User: What surface does this antibody Fv cover on large ribosomal subunit protein uL29 from Methylococcus capsulatus?

Target: MMKASELRAKQVEELKSTLMDLHREAFSLRMQKATGQLSHFHRIRAVRRDIARVNMVLAEKGGKV

Starting binder: VH: QVQLVQSGAEVKKPGSSVKVSCKASGGSLSYSAISWVRQAPGQGLEWMGWIRIFSGITNYAQKFQGRVIITADESSNTAYMELNSLKSEDTAVYYCAKHFYFFDSSGIDGYAIVFLIWGQGTMVTVSS VL: DIVLTQTPLSLPVSLGDQASISCRSSQSLVDSNGNNLLHWYLQKPGQSPKLLIYKASNRYSGVPDRFSGSGSGTDFTLKISRVEAEDLGVYFCSQTTQSPPYTFGAGTKLELK

Here is the predicted structure of the unmutated complex.
Amino acid sequence: MMKASELRAKQVEELKSTLMDLHREAFSLRMQKATGQLSHFHRIRAVRRDIARVNMVLAEKGGKV
Amino acid sequence: QVQLVQSGAEVKKPGSSVKVSCKASGGSLSYSAISWVRQAPGQGLEWMGWIRIFSGITNYAQKFQGRVIITADESSNTAYMELNSLKSEDTAVYYCAKHFYFFDSSGIDGYAIVFLIWGQGTMVTVSS
Amino acid sequence: DIVLTQTPLSLPVSLGDQASISCRSSQSLVDSNGNNLLHWYLQKPGQSPKLLIYKASNRYSGVPDRFSGSGSGTDFTLKISRVEAEDLGVYFCSQTTQSPPYTFGAGTKLELK
Repeated sequence: MMKASELRAKQVEELKSTLMDLHREAFSLRMQKATGQLSHFHRIRAVRRDIARVNMVLAEKGGKV
Repeated sequence: QVQLVQSGAEVKKPGSSVKVSCKASGGSLSYSAISWVRQAPGQGLEWMGWIRIFSGITNYAQKFQGRVIITADESSNTAYMELNSLKSEDTAVYYCAKHFYFFDSSGIDGYAIVFLIWGQGTMVTVSS
Repeated sequence: DIVLTQTPLSLPVSLGDQASISCRSSQSLVDSNGNNLLHWYLQKPGQSPKLLIYKASNRYSGVPDRFSGSGSGTDFTLKISRVEAEDLGVYFCSQTTQSPPYTFGAGTKLELK
């Protein structure tokens, strides 16, 4: 789980790169679930929450997307 | 800033295996993708494969399919590359590299993947 | 696999010279949004590669403005307007299109005459 304080220390470009990493993880986890290979379903929710946190910090720093 | 520190040089005999570690400091690798890239002496760079750390999903270059195993231990913040059935042609410096994404102004669909942060490299020598 | 052909493979220079390095791709590197997914790295002796230019023409943070990238599609060029001693090393072009494997050019060694 990513902490807001750690995210606020990152520059906007780094946060956008982190957001892409999170979206790619979310996709990978959904594919594993669909193929019966995912054993820890709570990980999908963890990634979703961290996507929301990164988006929150991005909005704080620039307000624009 | 994230730094990647790799395990030390190794000398191996043909037919054996090597496992190289890549440990991050200054940040978590959990949501990262890590590529492994090698460089034979005096030659160019050759991409071997990547792993997404959190999910454990891998993608291997066809040339290495069946011989390479890329793994990660999220709790130790470390990625690993194991290369089996070593041959003299596998003598190279092996790098881990963290993916980074650059976007255009149009958003997430206009991204580019680069290898921004590299480990220092691990020399693996395969000789009889 | 996408083949990247760099020329020249060796480029002897004097300090202060302009240097020009070509990278030609076997396939177009343009994505659906018009981005050229071609990047340039410098590997100094004994070091790992370092990013110089991403998406053909964008300098990475901290890269001096004497480095410039240009080109599109299959033909790309890296130029150094006035070579300094710290610029010596091997330059690689690299592609990261959506279809692995990711590939690199063979490298261009920039060295003193």

Expert: It covers a mostly helical surface, where charged Asp21, Arg24, Glu25 and Asp50 lie among hydrophobic Met20, Leu22, Leu29 and Val47. All structures and mutation effects here are computed, not measured. Numbering is sequential along each chain. Binder residues carry VH or VL, unlabelled residues are the target's, and the baseline is the best design so far.

User: True or false: with VH Phe100Ser and Ile113Thr in CDR-H3, predicted binding falls below the starting design's.

Expert: False; predicted binding improves, making this the baseline. VH Ser100 gives up the ring's packing on Glu14 and Ser17, while VH Thr113 just reaches Arg24. VH Tyr101 switches its hydrogen bond from Arg24 to Asp21, and VH Tyr111 gains packing on Arg24, so the benefit may be indirect.

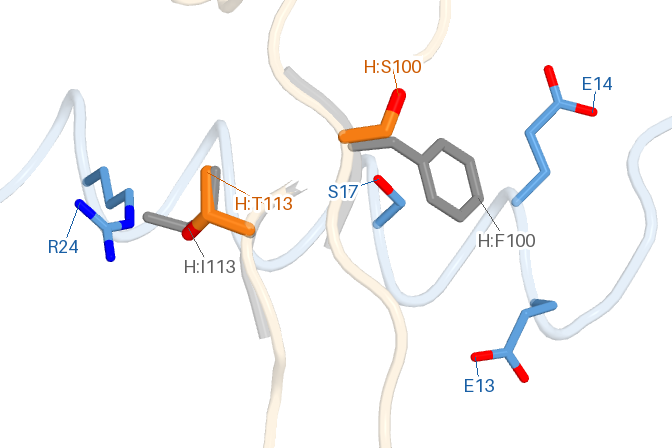
VH Phe100Ser and Ile113Thr near Glu14, Ser17 and Arg24, with old side chains gray, new ones orange and target residues blue. Here and below, any dashes link polar atoms that lie close in one sampled model; the text goes by what most predictions agree on, which may be fewer bonds.

User: Does the model still hold the target as well with VH Tyr31Trp, Arg52Gln, Phe54Tyr and Thr113Asp?

Expert: No, predicted binding is far weaker, with no reliable pose. In the baseline, VH Tyr31 in CDR-H1 packs against Met2, Leu22 and Val47 and hydrogen-bonds to Asp50. In CDR-H2, VH Arg52 forms salt bridges with Asp21 and Glu25, which neutral glutamine cannot, and VH Phe54 covers Leu29 and Val47.

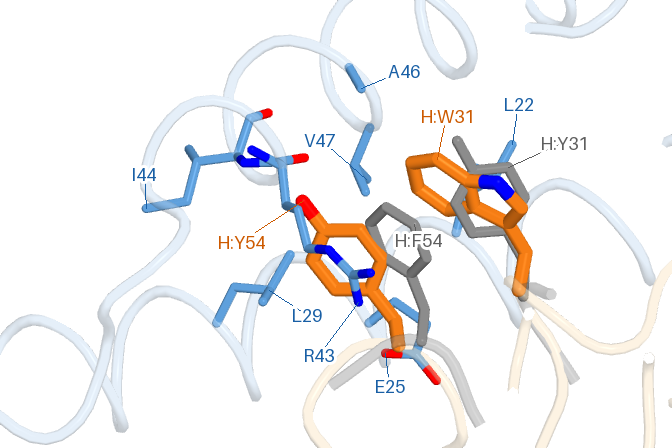
VH Tyr31Trp and Phe54Tyr on the earlier pose, near Leu22, Glu25 and Val47.

User: Are VH Lys98Tyr and Ile108Thr predicted to bind more tightly?

Expert: No, much less tightly, and the model finds no dependable placement. Within CDR-H3, VH Lys98 only grazes Asp21, and VH Ile108 rests on Val65. Losing charge or hydrophobic surface might matter, but such sparse contacts explain little.

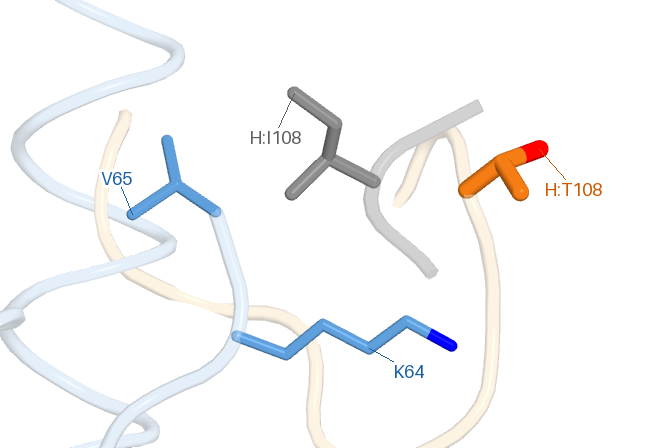
VH Ile108Thr on the earlier pose, near Lys64 and Val65.

User: I'm curious whether VH Tyr101Leu and Phe102Tyr leave the modelled target more firmly bound.

Expert: No, far less firmly, and the pose is uncertain. VH Tyr101 lies across Ser17, Met20, Asp21 and Arg24, hydrogen-bonding to Asp21. Leucine lacks its ring and hydroxyl, a likelier cost than changing VH Phe102, which hardly reaches Glu13.

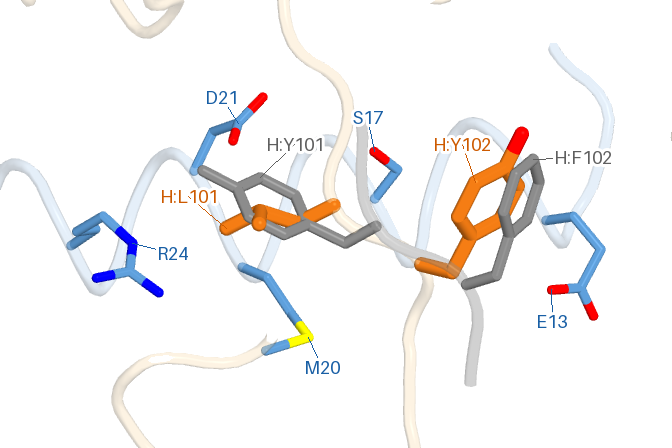
VH Tyr101Leu and Phe102Tyr near Glu13, Met20, Asp21 and Arg24.

User: True or false: VH Ala33Pro and Phe103Tyr weaken predicted binding.

Expert: True, greatly, leaving no trustworthy pose. Proline could distort CDR-H1 where VH Ala33 skims Asp21. The added hydroxyl might also disturb VH Phe103's packing on Lys16, Ser17 and Met20.

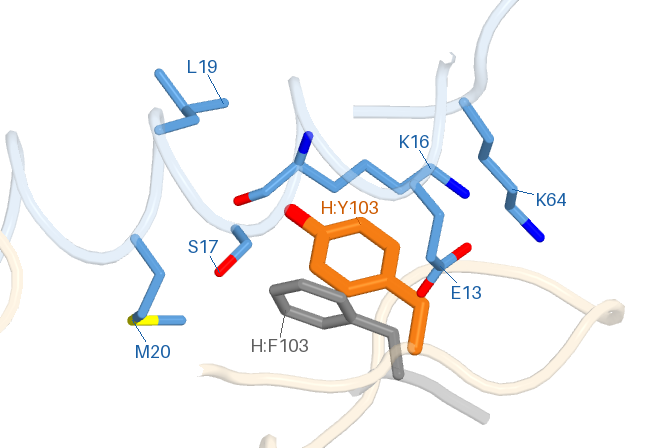
VH Phe103Tyr on the earlier pose, near Lys16, Ser17 and Met20.

User: Is the hold expected to stay as good with VH Ile57Thr, Ser100Lys, Phe103Pro and Ile108Leu?

Expert: No, the predicted hold is far poorer, with no settled pose. VH Ile57 in CDR-H2 ordinarily packs on Ser28 and Gln32. Proline removes VH Phe103's ring and restricts a backbone that hydrogen-bonds to Glu13, though any of these mutations could contribute.

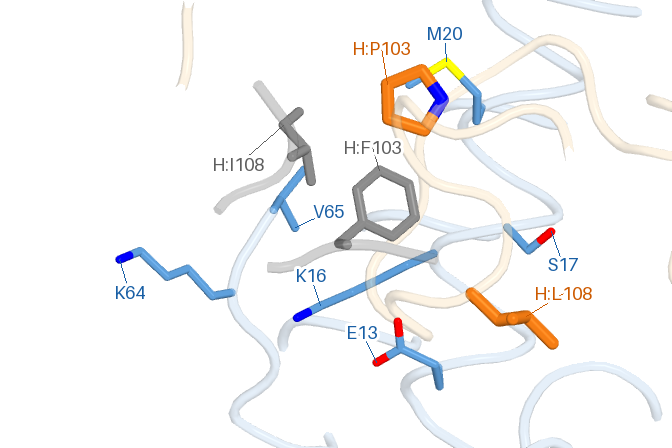
VH Phe103Pro and Ile108Leu on the earlier pose, near Glu13, Met20 and Val65.

User: Do VH Ser30Arg, Tyr31Arg, Ser55Tyr and Phe103Arg tighten predicted binding?

Expert: No, they loosen it sharply, and the placement is unreliable. Arginines replace two rings that cover hydrophobic residues, probably a poor exchange. Tyrosine may also crowd CDR-H2, where little VH Ser55 hydrogen-bonds to Glu25 and Gln32.

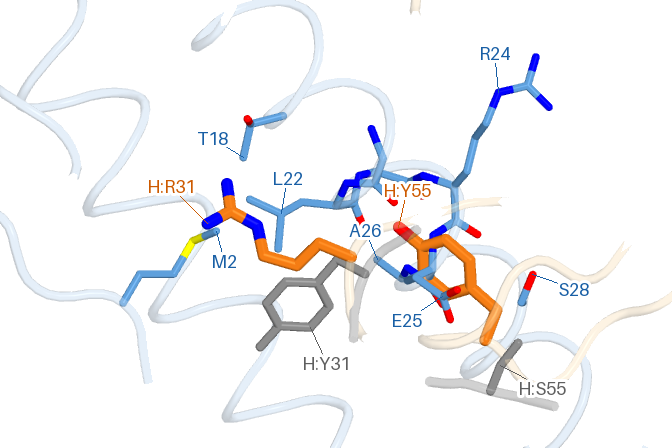
VH Ser55Tyr and Tyr31Arg on the earlier pose, near Leu22, Glu25 and Ser28.

User: I wonder whether VH Ser55Thr, Ser105Phe, Ile108Pro and Tyr111Phe give a firmer predicted grip.

Expert: No, a much weaker one, without a credible pose. VH Tyr111 loses the hydroxyl that bonds to Arg24. Proline could reshape CDR-H3, and phenylalanine adds bulk where VH Ser105 has no lasting contact. The cause remains unresolved.

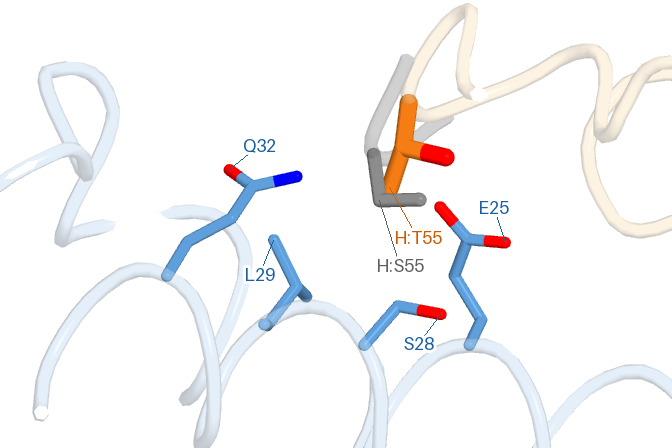
VH Ser55Thr near Glu25, Ser28, Leu29 and Gln32.

User: True or false: VH Tyr31Leu, Ala33Asp, Ser55Arg and Ser106Tyr reduce predicted binding.

Expert: True, by a wide margin, and no pose is convincing. Leucine cannot reproduce VH Tyr31's side-chain hydrogen bond to Asp50, and VH Asp33 would put negative charge beside Asp21. Either could hurt.

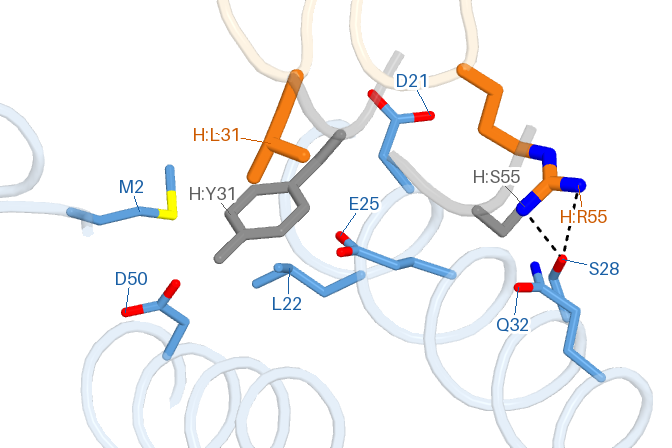
VH Tyr31Leu and Ser55Arg near Leu22, Glu25, Gln32 and Asp50.

User: Does the predicted hold stay as good with VH Ser30Arg, Ser100Phe and Phe102Ile, plus VL Ser99Asp?

Expert: Yes, the predicted hold is even better, and this becomes the baseline. VH Phe100 again packs on Glu14 and Ser17, while VH Arg30 in CDR-H1 brushes Met1 and acidic Glu25. Neither VH Ile102 nor VL Asp99 in CDR-L3 makes steady contact. The VH Glu74 salt bridge to Arg43 and VH Tyr101's bond to Asp21 disappear, so contacts only partly explain the gain.

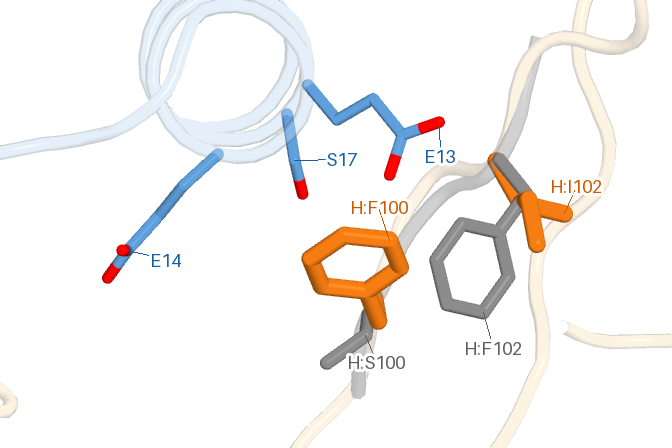
VH Ser100Phe and Phe102Ile near Glu13, Glu14 and Ser17.

User: Is tighter binding predicted for VH Ala33Leu, Arg52Phe, Tyr101His and Phe103Val?

Expert: No, far looser binding, in a shifted pose. VH Leu33 and VH Phe52 find packing around Asp21, and VH His101 hydrogen-bonds to it. However, VH Arg52's salt bridges vanish, VH Val103 no longer holds Lys16 and Met20, and VH Tyr31 leaves Leu22, Val47 and Asp50. The new contacts apparently cannot compensate.

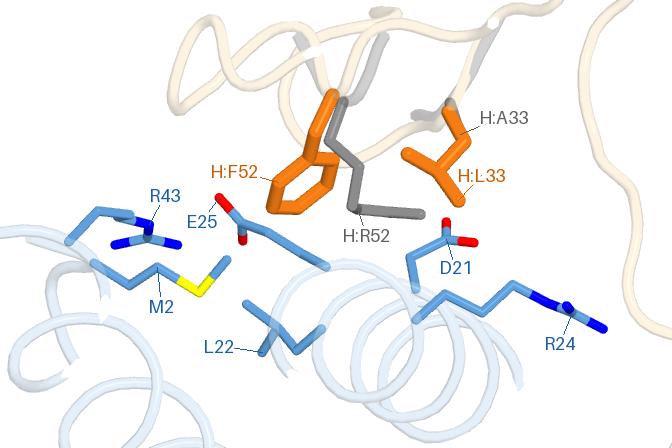
VH Arg52Phe and Ala33Leu near Asp21, Arg24 and Glu25, with the old binder on the new pose.

User: I'm curious whether VH Ile53Leu and Phe100Arg make the modelled complex firmer.

Expert: No, much less firm. VH Arg100 trades packing for a hydrogen bond to Ser17, and VH Leu53 in CDR-H2 loses a faint contact with Glu25. The pose shifts, breaking the VH Arg52 salt bridge to Asp21 and the VH Tyr111 bond to Arg24. Since serine also serves at VH position 100, ring loss alone seems an insufficient explanation.

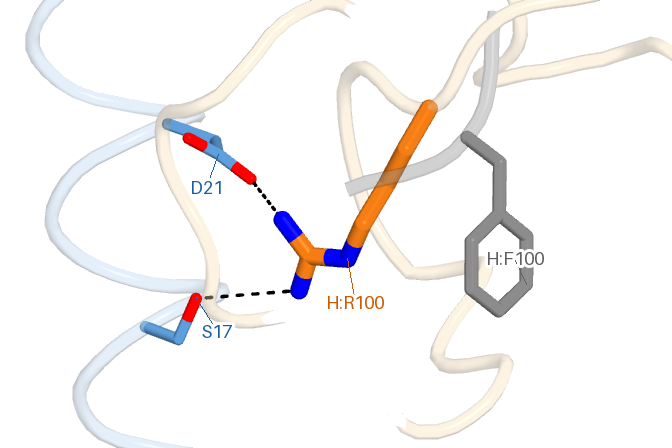
VH Phe100Arg near Ser17 and Asp21, with the old binder on the new pose.

User: True or false: VH Tyr31Asn and Ile53Asn lower predicted binding.

Expert: True, steeply, with no dependable pose. Small, polar asparagine probably cannot cover Met2, Leu22 and Val47 as VH Tyr31 does. VH Ile53 scarcely meets the target but might support its loop.

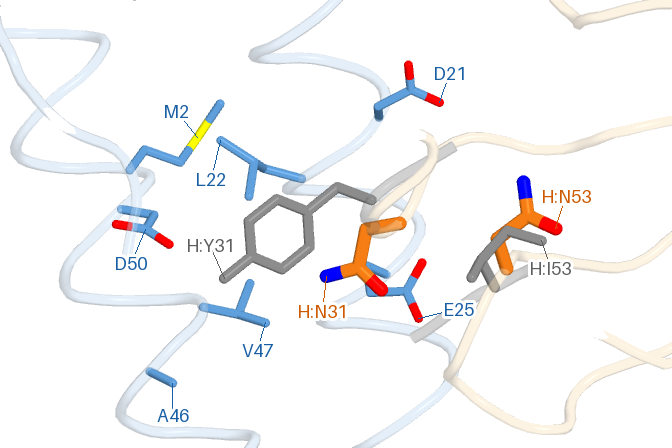
VH Tyr31Asn and Ile53Asn on the earlier pose, near Leu22, Val47 and Asp50.

User: Do VH Ser55Leu and Tyr111Phe preserve the predicted hold?

Expert: Yes, predicted binding even improves, giving a new baseline. VH Leu55 gives up serine's hydrogen bonds but packs on Leu29, a good hydrophobic match. VH Phe111 keeps Met20 and releases Arg24. Meanwhile, VH Arg52 leaves Asp21 and hydrogen-bonds to Ser28, and VH Tyr31's backbone bonds to Arg24. This rearrangement may help, but neither mutation earns separate credit.

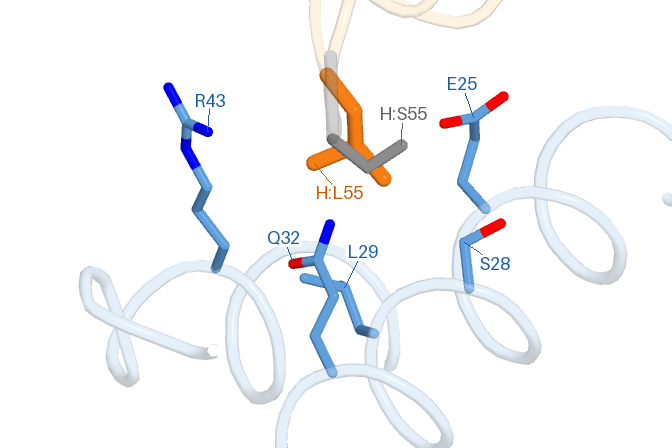
VH Ser55Leu near Glu25, Leu29 and Gln32.

User: Are VH Tyr31Met and Arg52Gly expected to bind more tightly?

Expert: No, far less tightly, and in a different pose. VH Met31 moves toward Glu6, Leu7 and Lys10, abandoning Leu22, Val47 and Asp50. VH Gly52 has no side chain to bond with Glu25 or Ser28. Two likely anchors go together.

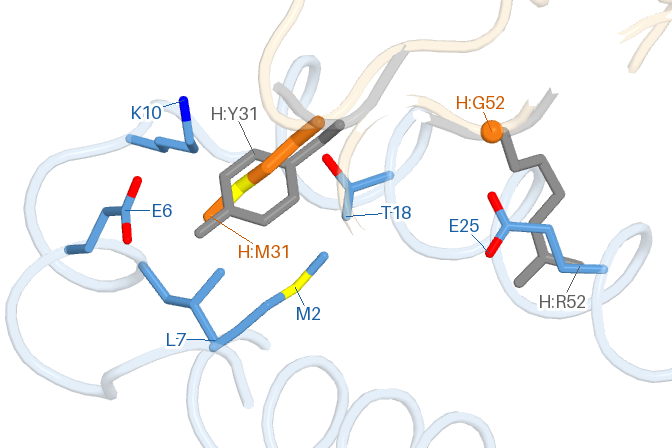
VH Tyr31Met and Arg52Gly near Met2, Glu6 and Glu25, with the old binder on the new pose.

User: I wonder whether VH Leu55Tyr and Tyr101Ser strengthen the predicted grip.

Expert: No, they weaken it greatly, leaving the pose uncertain. Serine is probably too short to replace VH Tyr101's packing on Met20 and bond to Arg24. Tyrosine may also fit less well than VH Leu55 against Leu29.

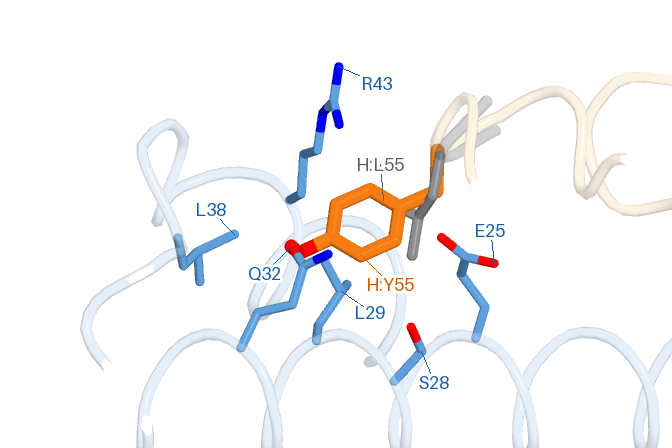
VH Leu55Tyr near Glu25, Leu29 and Gln32.

User: True or false: VH Gly27Lys and Leu55Arg diminish predicted binding.

Expert: True, severely, with no reliable placement. Arginine puts charge where VH Leu55 meets hydrophobic Leu29. VH Gly27 lies near Glu6, which might welcome lysine, but CDR-H1 may need glycine's flexibility.

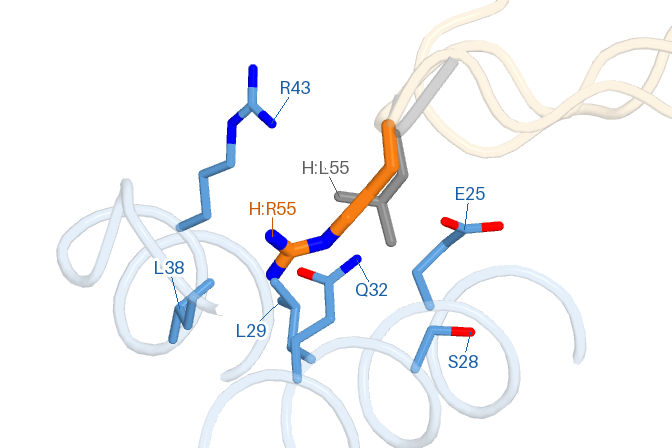
VH Leu55Arg on the earlier pose, near Glu25, Leu29 and Gln32.

User: Does the modelled hold stay as good with VH Gly27Lys, Phe54Met, Leu55Met and Phe100Val?

Expert: No, it is far poorer, without a trustworthy pose. VH Phe54 loses the ring that packs on Glu25, Arg43 and Val47, and VH Phe100 the one covering Glu14 and Ser17. Hydrophobicity alone may not replace their shape, though the other mutations could be responsible.

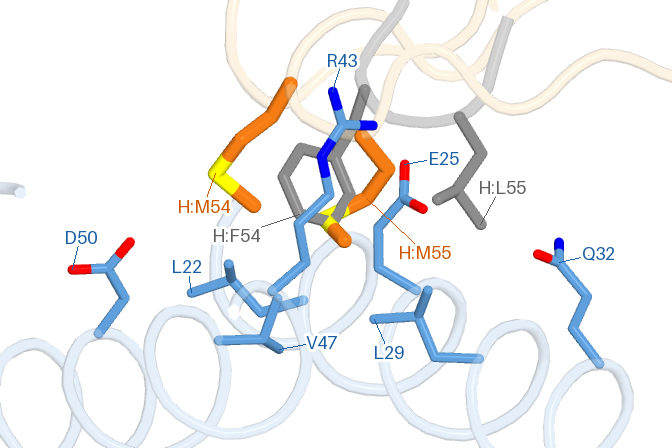
VH Leu55Met and Phe54Met near Glu25, Leu29, Arg43 and Val47.

User: Which design comes out best, and what does this target want?

Expert: The best carries VH Ser30Arg, Ser55Leu, Phe102Ile, Tyr111Phe and Ile113Thr, plus VL Ser99Asp. It is predicted to bind far better than the start, with a confidently modelled interface.

Final binder: VH: QVQLVQSGAEVKKPGSSVKVSCKASGGSLRYSAISWVRQAPGQGLEWMGWIRIFLGITNYAQKFQGRVIITADESSNTAYMELNSLKSEDTAVYYCAKHFYIFDSSGIDGFATVFLIWGQGTMVTVSS VL: DIVLTQTPLSLPVSLGDQASISCRSSQSLVDSNGNNLLHWYLQKPGQSPKLLIYKASNRYSGVPDRFSGSGSGTDFTLKISRVEAEDLGVYFCSQTTQDPPYTFGAGTKLELK

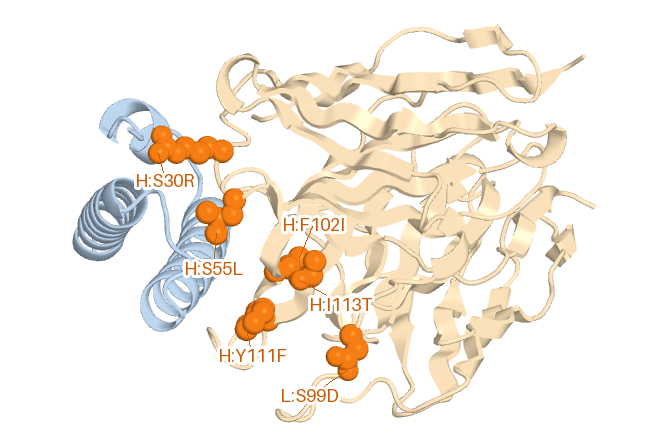
The final complex, with the target pale blue, the binder pale orange and changed side chains as orange spheres.

The predictions favor an interface carried by VH. Tyrosine at VH 31 covers Met2, Leu22 and Val47 while bonding to Asp50, and arginine at VH 52 pairs with Glu25. Phenylalanine at VH 54 and leucine at VH 55 cover Val47 and Leu29, respectively. Around Met20, the favored cluster is VH Tyr101, Phe103, Ile108 and Phe111, with VH Phe100 alongside on Glu14 and Ser17.

They disfavor replacing VH Tyr31, Arg52, Phe54, Tyr101 or Phe103, putting arginine or tyrosine at VH 55, and adding prolines to the contact loops. Every step combines mutations, so these individual preferences remain inferences.